# Designing a minibinder for a bacterial DUF2750 protein

Our target is a bacterial protein containing a DUF2750 domain, and our starting binder is 74 residues long.

Target: MDKGFESSPEFKAMIKKSARDRYIYSVKRIADWEEAWSLKLNDGFVTTSDKEGNLSMPIWPFKEYAMKCIGDEWEDCKTQKIHLNTLLEEILTNLSEEGTYVVVFKVPEDPEFARVSADDFKNNLLYECS

Starting binder: MILDEIEKILEKFGLELISSNDKGLKFRSKKNKSDKLVVEVDDNDIVIKRGSLSRKILKEIVKELRKLQKEAKQ

A model of the two together, with the target as the first chain:
């Protein structure tokens, strides 16, 4: 994989944006490219929890953003592409039934990140695709 | 102390401690060595940093860790 995107102005700017700006960007890019990225630990998608006990699955719009996290927080994970139709029809449906949230475009140095319900994330993606 | 209690709780779920440091504890499933759980403790807050166990099992684990977290904050 060419790592030129990690050096691009877009990449450098987005990792410094607010959680809300990263969320809006992520919805648009995932809809446009029809794919998203997450992390796998072994054969399962990575799951995290917060101090209130809520579970979350992390999602990124591009592989390179997810790769940024591997070296710091999730060193034993691998990136995994998720096609948009699989995300909408299978993954987000299952997360909604479980009551599991989605964390969108987390960056290693920033404790602030967007956490949304799977239903809200799915609806935002569907709206963007319409 | 809180770390010892976390280990006791997770052992009940079939997890064994494989490493620890100032940031947290790393566990492995005894039944499936590929299944791992990393728990971070910060100021008595206990979170799953990453885990590959089923989310049904993770919800049960989180319930127990929250009980311990509340006790530690008294």
């Amino acid at each position: 994989m060419d790592k030129g995107f990690e050096s691009s102005p877009e990449f450098k700017a987005m990792i410094k944006k607010s959680a809300r700006d990263r969320y809006i960007y992520s919805v648009k890019r995932i809809a446009d490219w029809e794919e998203a990225w997450s992390l796998k630990l072994n054969d399962g998608f990575v799951t995290t929890s917060d101090k209130e006990g809520n579970l979350s699955m992390p999602i990124w719009p591009f592989k390179e953003y997810a790769m940024k996290c591997i070296g710091d927080e999730w060193e034993d994970c691998k990136t995994q592409k998720i096609h948009l139709n699989t995300l909408l029809e299978e993954i987000l449906t299952n997360l909604s039934e479980e009551g599991t949230y989605v964390v969108v475009f987390k960056v290693p140095e920033d404790p602030e990140f967007a956490r949304v319900s799977a239903d809200d994330f799915k609806n935002n993606l569907l709206y963007e695709c319409s | 102390m809180i770390l010892d209690e976390i280990e006791k709780i997770l052992e009940k779920f079939g997890l064994e401690l494989i490493s620890s440091n100032d940031k947290g504890l790393k566990f492995r499933s005894k039944k499936n060595k590929s299944d791992k759980l990393v728990v971070e403790v910060d100021d008595n807050d206990i979170v799953i940093k990453r885990g590959s166990l089923s989310r049904k099992i993770l919800k049960e684990i989180v319930k127990e860790l929250r009980k311990l977290q509340k006790e530690a904050k008294q």

The site centres on an exposed target strand, Thr47 to Asp50, leading into a loop at Lys51. Leu41, Glu73 and Trp74 lie on one flank, Leu55, Leu95 and Glu98 on the other. The binder pairs its backbone with that strand and lays its second helix alongside.

Every structure and outcome here is computed rather than measured, so any of them could be mistaken. At each step we mutate the best design so far, which we call the parent.

## Step 1

Ile48→Tyr + Lys49→Ile + Arg50→Lys + Arg55→Phe in the binder produces far looser predicted binding than the parent. The original residues hold the target's central strand and form salt bridges to its Glu73, Asp76 and Glu98. The variant has no reliable modelled position, so we can only suspect that too many anchors change at once.

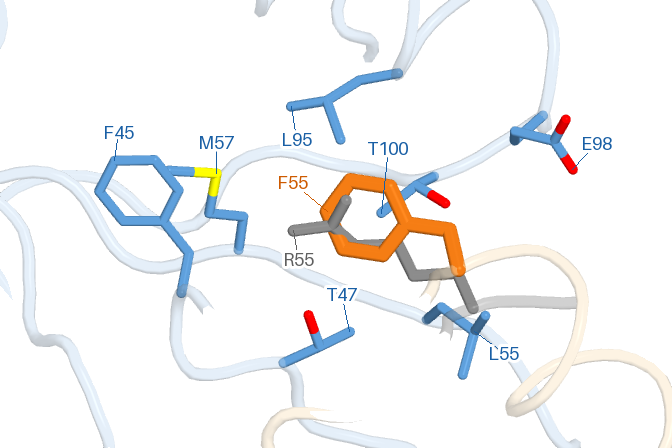
Arg55→Phe near target Thr47, Leu95 and Glu98, with the old side chain gray, the new one orange and target residues blue. Dashes in these pictures mark polar contacts in a single prediction; a bond that most other predictions lack is treated as absent in the text.

## Step 2

We compute Lys26→Arg + Val47→Ile + Arg55→His + Arg66→His against the parent, and the outcome is negative for binding. The helix arginines had reached target Glu98 and Glu52. Histidine is shorter and usually uncharged, which may matter, but the complex is too uncertain to tell.

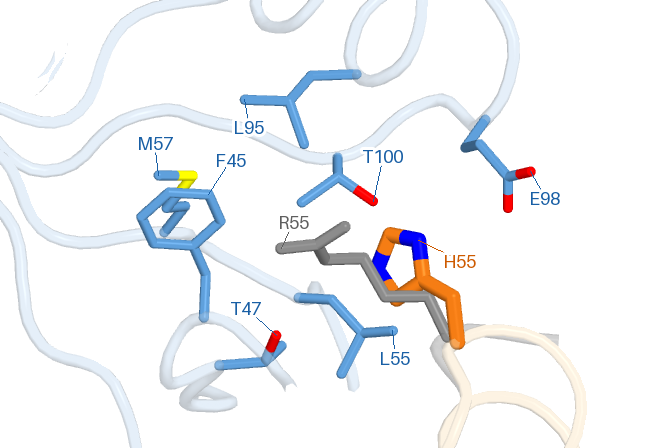
Arg55→His near target Thr47, Leu95 and Glu98.

## Step 3

Now assess Val47→Asp + Ile48→Tyr + Gly51→Ser + Arg66→Tyr: this variant is predicted to bind far less strongly than the parent. No dependable arrangement emerges. Binder Val47 had rested against target Asp50, so an aspartate there could bring like charges together.

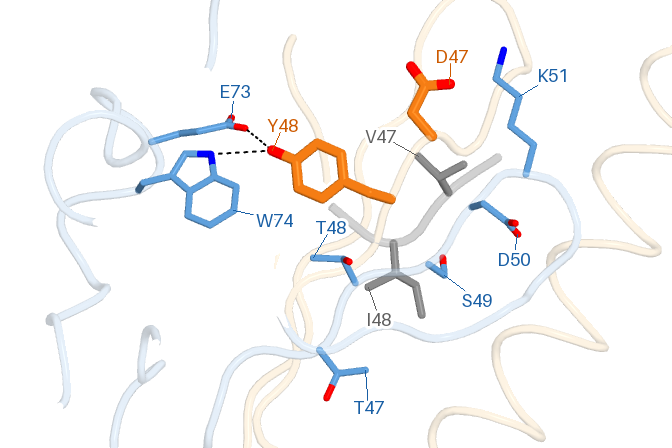
Ile48→Tyr and Val47→Asp beside target Thr48, Ser49, Asp50 and Lys51.

## Step 4

Gly24→His + Val47→Thr + Arg50→Leu is a large predicted gain for binding. Binder Arg50 had lain against target Leu41 and Trp74, with polar links to Glu73 and Asp76. Leucine gives up those links and settles against Val46 and Trp74, a greasy patch that plausibly prefers a hydrocarbon side chain.

The binder's Thr47 keeps valine's contacts, its His24 grazes target Glu73, and its Lys26 loses a salt bridge to target Asp76. We cannot divide the credit, but all three mutations go into the new parent.

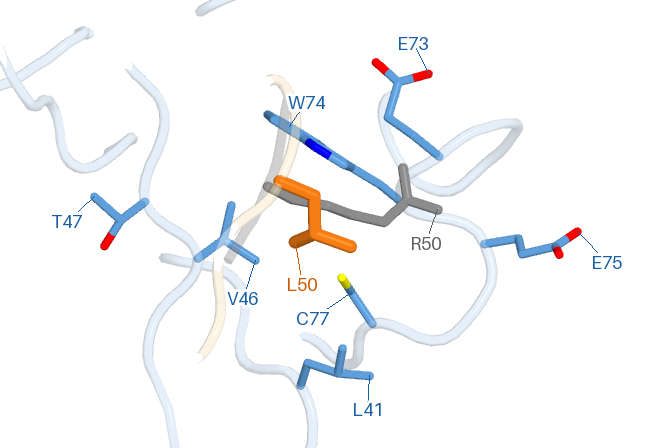
Arg50→Leu among target Leu41, Val46, Glu73 and Trp74.

## Step 5

The expected effect on affinity of Lys36→Arg + Asp45→Ser + Thr47→Ile + Gly51→Ile is strongly detrimental. On the binder's fourth strand, Ser45 cannot keep the salt bridge to target Lys51, and Ile47 loses touch with target Ser49 and Asp50. That thinner grip may explain the result.

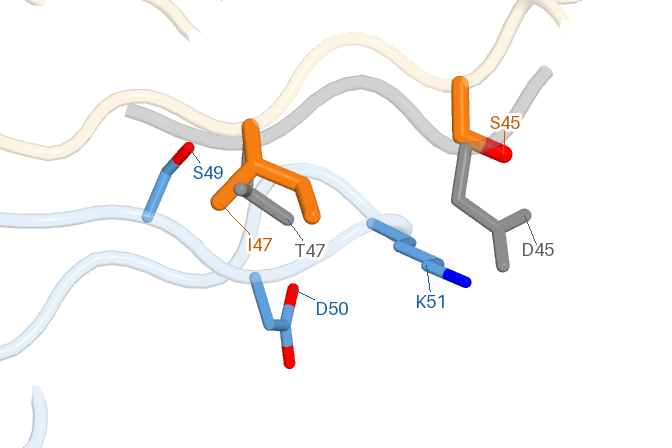
Thr47→Ile and Asp45→Ser beside target Ser49, Asp50 and Lys51.

## Step 6

Compared with the parent, Asp45→Ile + Thr47→Val + Ile48→Leu gives looser predicted binding. Binder Leu48 preserves the strand pairing, but Ile45 only brushes target Lys51, and Val47 no longer reaches target Ser49. Again, losing the charge partner for that lysine is a plausible cost.

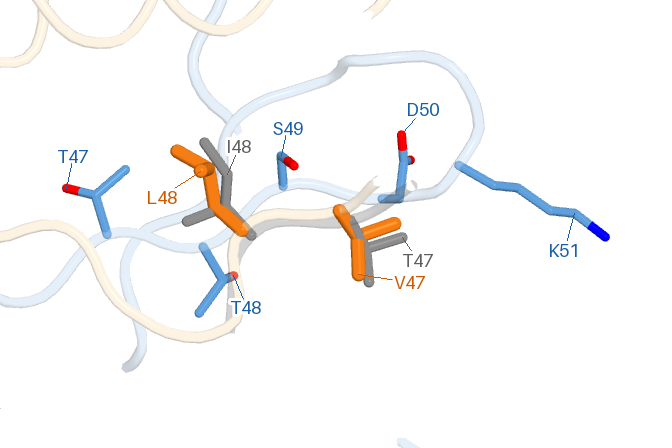
Ile48→Leu and Thr47→Val along target Thr48 to Lys51.

## Step 7

For Ser29→Gly + Ser34→Asp + Ser52→Val + Arg66→Met, the computed outcome is positive for binding. Binder Ser52 touched only target Leu41, whereas valine also reaches Gly44 and Val46, while neighbouring Leu50 shifts from Val46 to Leu41. Better cover of this nonpolar patch is a likely contributor.

Binder Met66 still lies against target Glu52 and Gly53, though without arginine's hydrogen bonds. Binder Asp34 stays on target Asn42, and Gly29 makes no lasting contact. We carry all four forward.

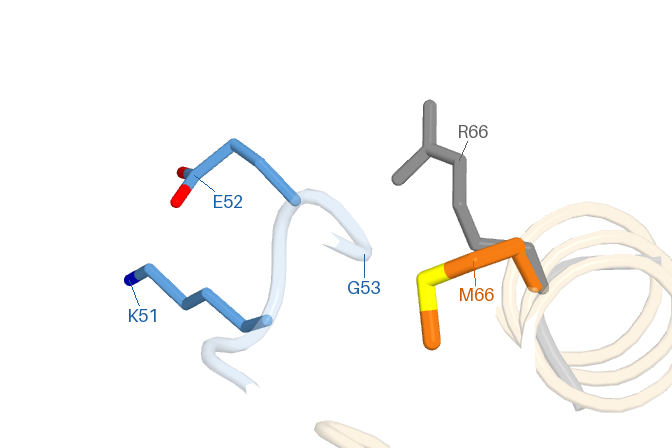
Arg66→Met beside target Lys51, Glu52 and Gly53.

## Step 8

The Lys26→Tyr + Asp45→Glu + Leu50→Glu + Leu58→Phe variant is expected to bind much more weakly than the parent. It cannot be placed with confidence. Binder Leu50 had covered target Leu41 and Trp74, and burying a carboxylate there would presumably be costly.

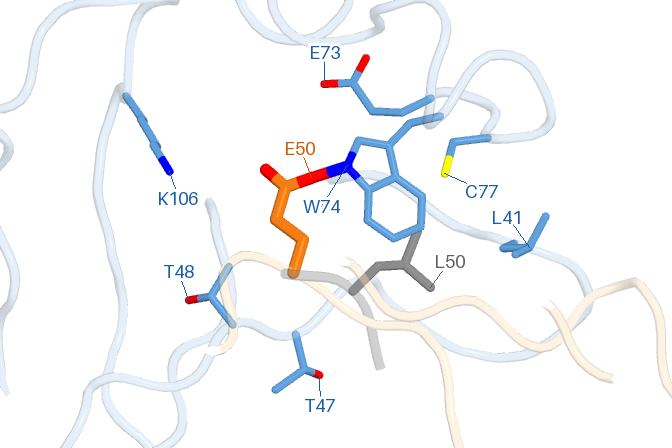
Leu50→Glu near target Leu41, Glu73 and Trp74.

## Step 9

Glu5→Lys + Val38→Ile + Arg55→Leu is predicted to be roughly binding-neutral. In the binder, Leu55 loses arginine's hydrogen bond to target Thr47 but still contacts Leu95 and Glu98, so packing may be much of this position's job. Binder Ile38 meets target Glu73 more fully than valine did, and Lys5 makes no steady contact. We keep the parent.

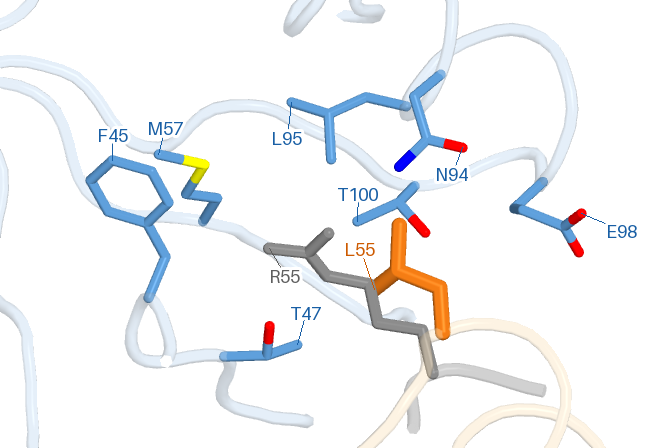
Arg55→Leu near target Thr47, Leu95 and Glu98.

## Step 10

For Ile48→Phe + Leu50→Lys + Leu58→Val + Lys59→Arg, the predicted effect on affinity is severely detrimental. Binder Lys50 abandons target Leu41 and Trp74, Phe48 loses target Thr48, and Val58 trades target Thr47 for Leu55. A new hydrogen bond from binder Arg59 to target Thr100 apparently cannot make up for the lost packing.

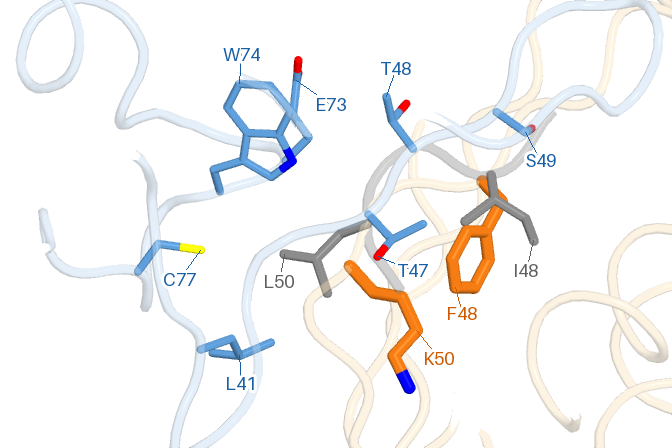
Ile48→Phe and Leu50→Lys near target Leu41, Thr48, Ser49 and Trp74.

## Step 11

Lys49→Arg + Leu50→Phe + Arg55→Gln produces much looser binding than the parent in the model. Binder Arg49 gains a salt bridge to target Glu73 but loses the backbone hydrogen bond to Trp74. Binder Phe50 swaps target Leu41 for Leu39 and Val46, and Gln55 lets go of target Leu95. Any of these could contribute.

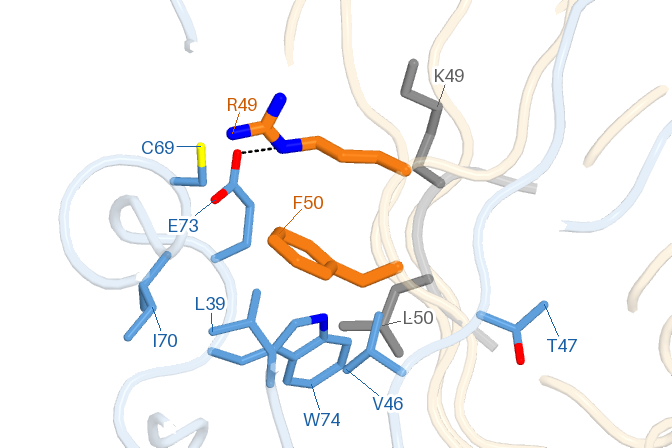
Leu50→Phe and Lys49→Arg near target Leu39, Val46, Glu73 and Trp74.

## Step 12

Computed against the parent, Asp34→Glu + Val38→Ala + Ile46→Val + Gly51→Ile is strongly negative for binding. The first three barely alter their contacts. Binder Ile51 presses on target Thr47 but loses glycine's backbone hydrogen bond, and neighbouring Val52 leaves target Gly44 and Val46. A branched side chain may crowd the paired strands, although that bond survived the same mutation in step 5.

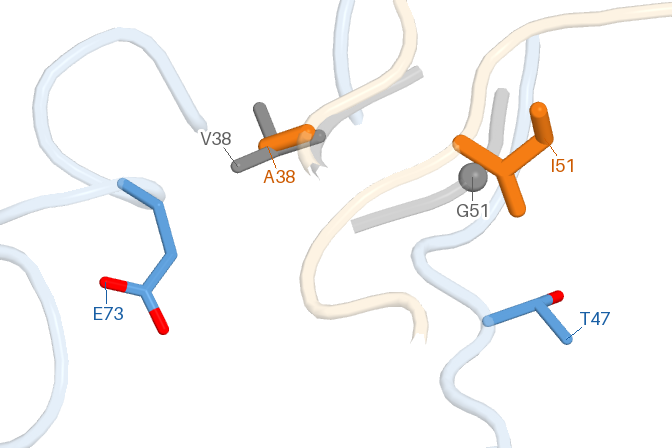
Gly51→Ile and Val38→Ala with target Thr47 and Glu73.

## Step 13

When we assess Asp34→His + Asp45→Gln + Arg55→Asn + Met66→Asp, the variant is predicted to bind far less strongly than the parent. Binder His34 and Gln45 keep their partners. On the helix, however, Asn55 exchanges target Leu95 and Thr47 for Thr100, and Asp66 comes away from target Glu52 and Gly53. Both side chains may be too short, and aspartate may also be repelled by that glutamate.

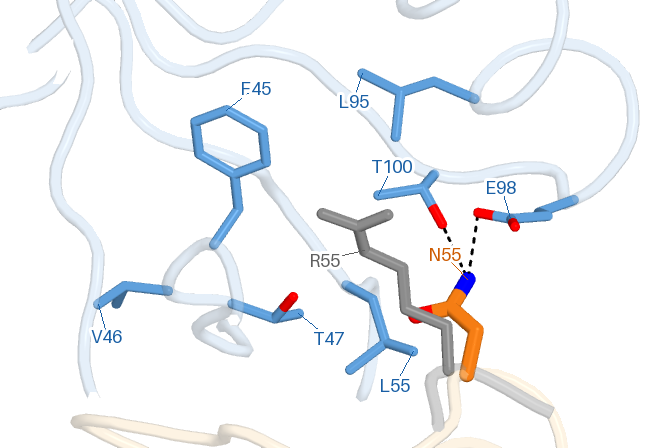
Arg55→Asn near target Thr47, Leu95, Glu98 and Thr100.

## Step 14

Asn21→Asp + Lys36→Ile + Val38→Ile + Lys49→Pro is a predicted gain for binding. Binder Pro49 keeps lysine's contact with target Glu73 and the backbone hydrogen bond to Trp74, and may stiffen its loop. Binder Ile36 takes over the packing on target Leu41, Ile38 leans more fully on target Glu73, and Asp21 makes no stable contact.

Binder Ile48 actually loses some contacts, and Val38→Ile also appeared in neutral step 9, so the contacts do not fully explain the gain. This becomes the parent.

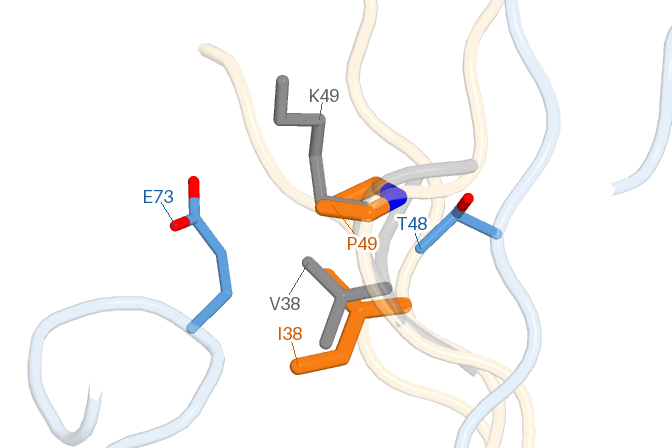
Lys49→Pro and Val38→Ile beside target Thr48 and Glu73.

## Step 15

The expected effect on affinity of Ile38→Asp + Asp45→His + Val62→Arg is heavily detrimental. With no trustworthy complex, we can only reason from the parent. Binder Asp38 would face acidic target Glu73, His45 would forfeit the salt bridge to target Lys51, and Arg62 might crowd target Gly53.

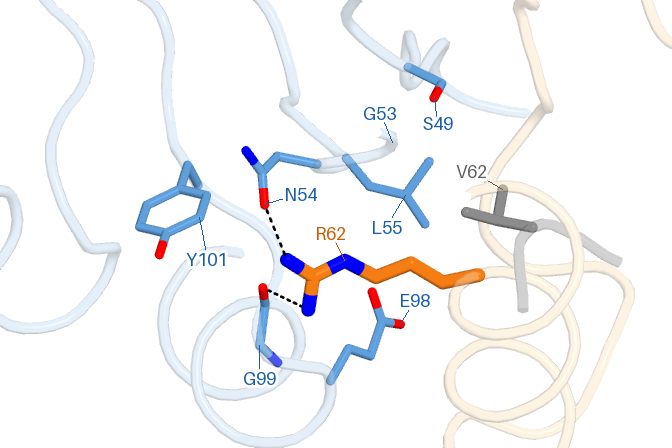
Val62→Arg near target Gly53, Leu55 and Glu98.

## Step 16

Relative to the parent, Leu50→Met + Gly51→Gln + Met66→Tyr produces far looser predicted binding. Yet binder Met50 adds contacts with target Val46 and Glu73, and Gln51 adds a hydrogen bond to target Thr47. Meanwhile binder Tyr66 shifts from target Gly53 to Lys51, Arg55 loses target Leu95, and Leu58 loses target Thr47. Perhaps the added bulk unseats the helix.

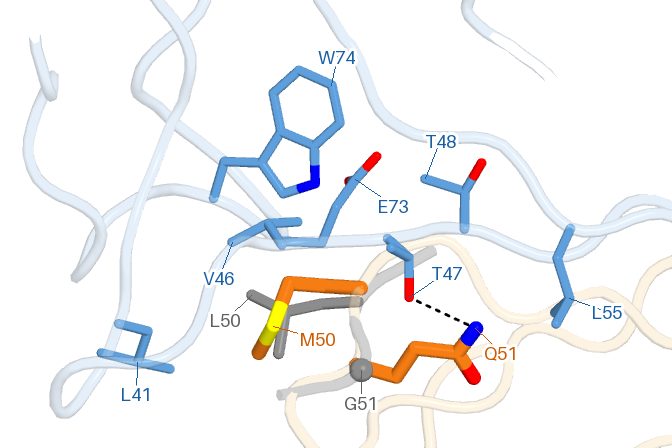
Leu50→Met and Gly51→Gln near target Leu41, Val46, Thr47 and Trp74.

## What this target wants from a binder

The best design comes from step 14 and combines the mutations of steps 4, 7 and 14. It is predicted to bind far better than the start, with a confidently modelled interface.

Final binder: MILDEIEKILEKFGLELISSDDKHLKFRGKKNKDDILIVEVDDNDITIPLGVLSRKILKEIVKELMKLQKEAKQ

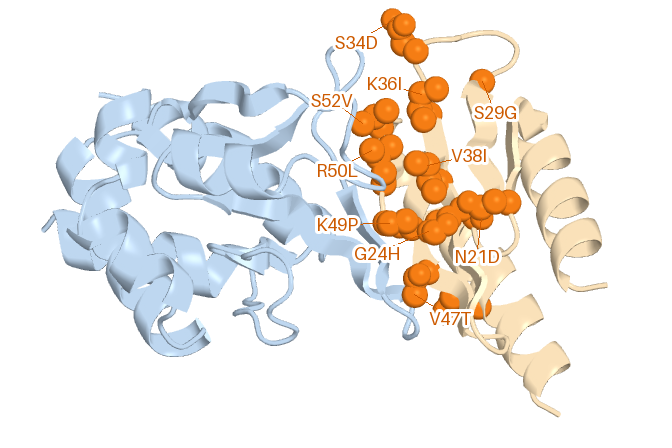
The final complex, with the target pale blue, the binder pale orange and side chains that differ from the start as orange spheres.

Because mutations always came in groups, each positional preference is an inference. The predictions favor strand pairing through binder Ile48 and Gly51, which bond to the backbone of target Ser49 and Thr47. They favor medium-sized aliphatic side chains, binder Ile36, Leu50 and Val52, over the target's Leu41, Val46 and Trp74 patch. At the edges, they favor binder Asp45 and Thr47 beside target Lys51, and binder His24, Ile38 and Pro49 around target Glu73.

On the binder's helix, the predictions favor arginine or leucine at 55 to reach target Leu95 and Glu98, leucine at 58 against target Thr47, and valine at 62 and methionine at 66 over target Gly53.

They argue against charge or an aromatic ring at binder position 50, any side chain at 51, aromatics at 48, short polar residues at 55, and acids facing target Asp50, Glu52 or Glu73. Above all, they favor a close fit along the strand and its nonpolar flank over extra polar bonds gained at that fit's expense.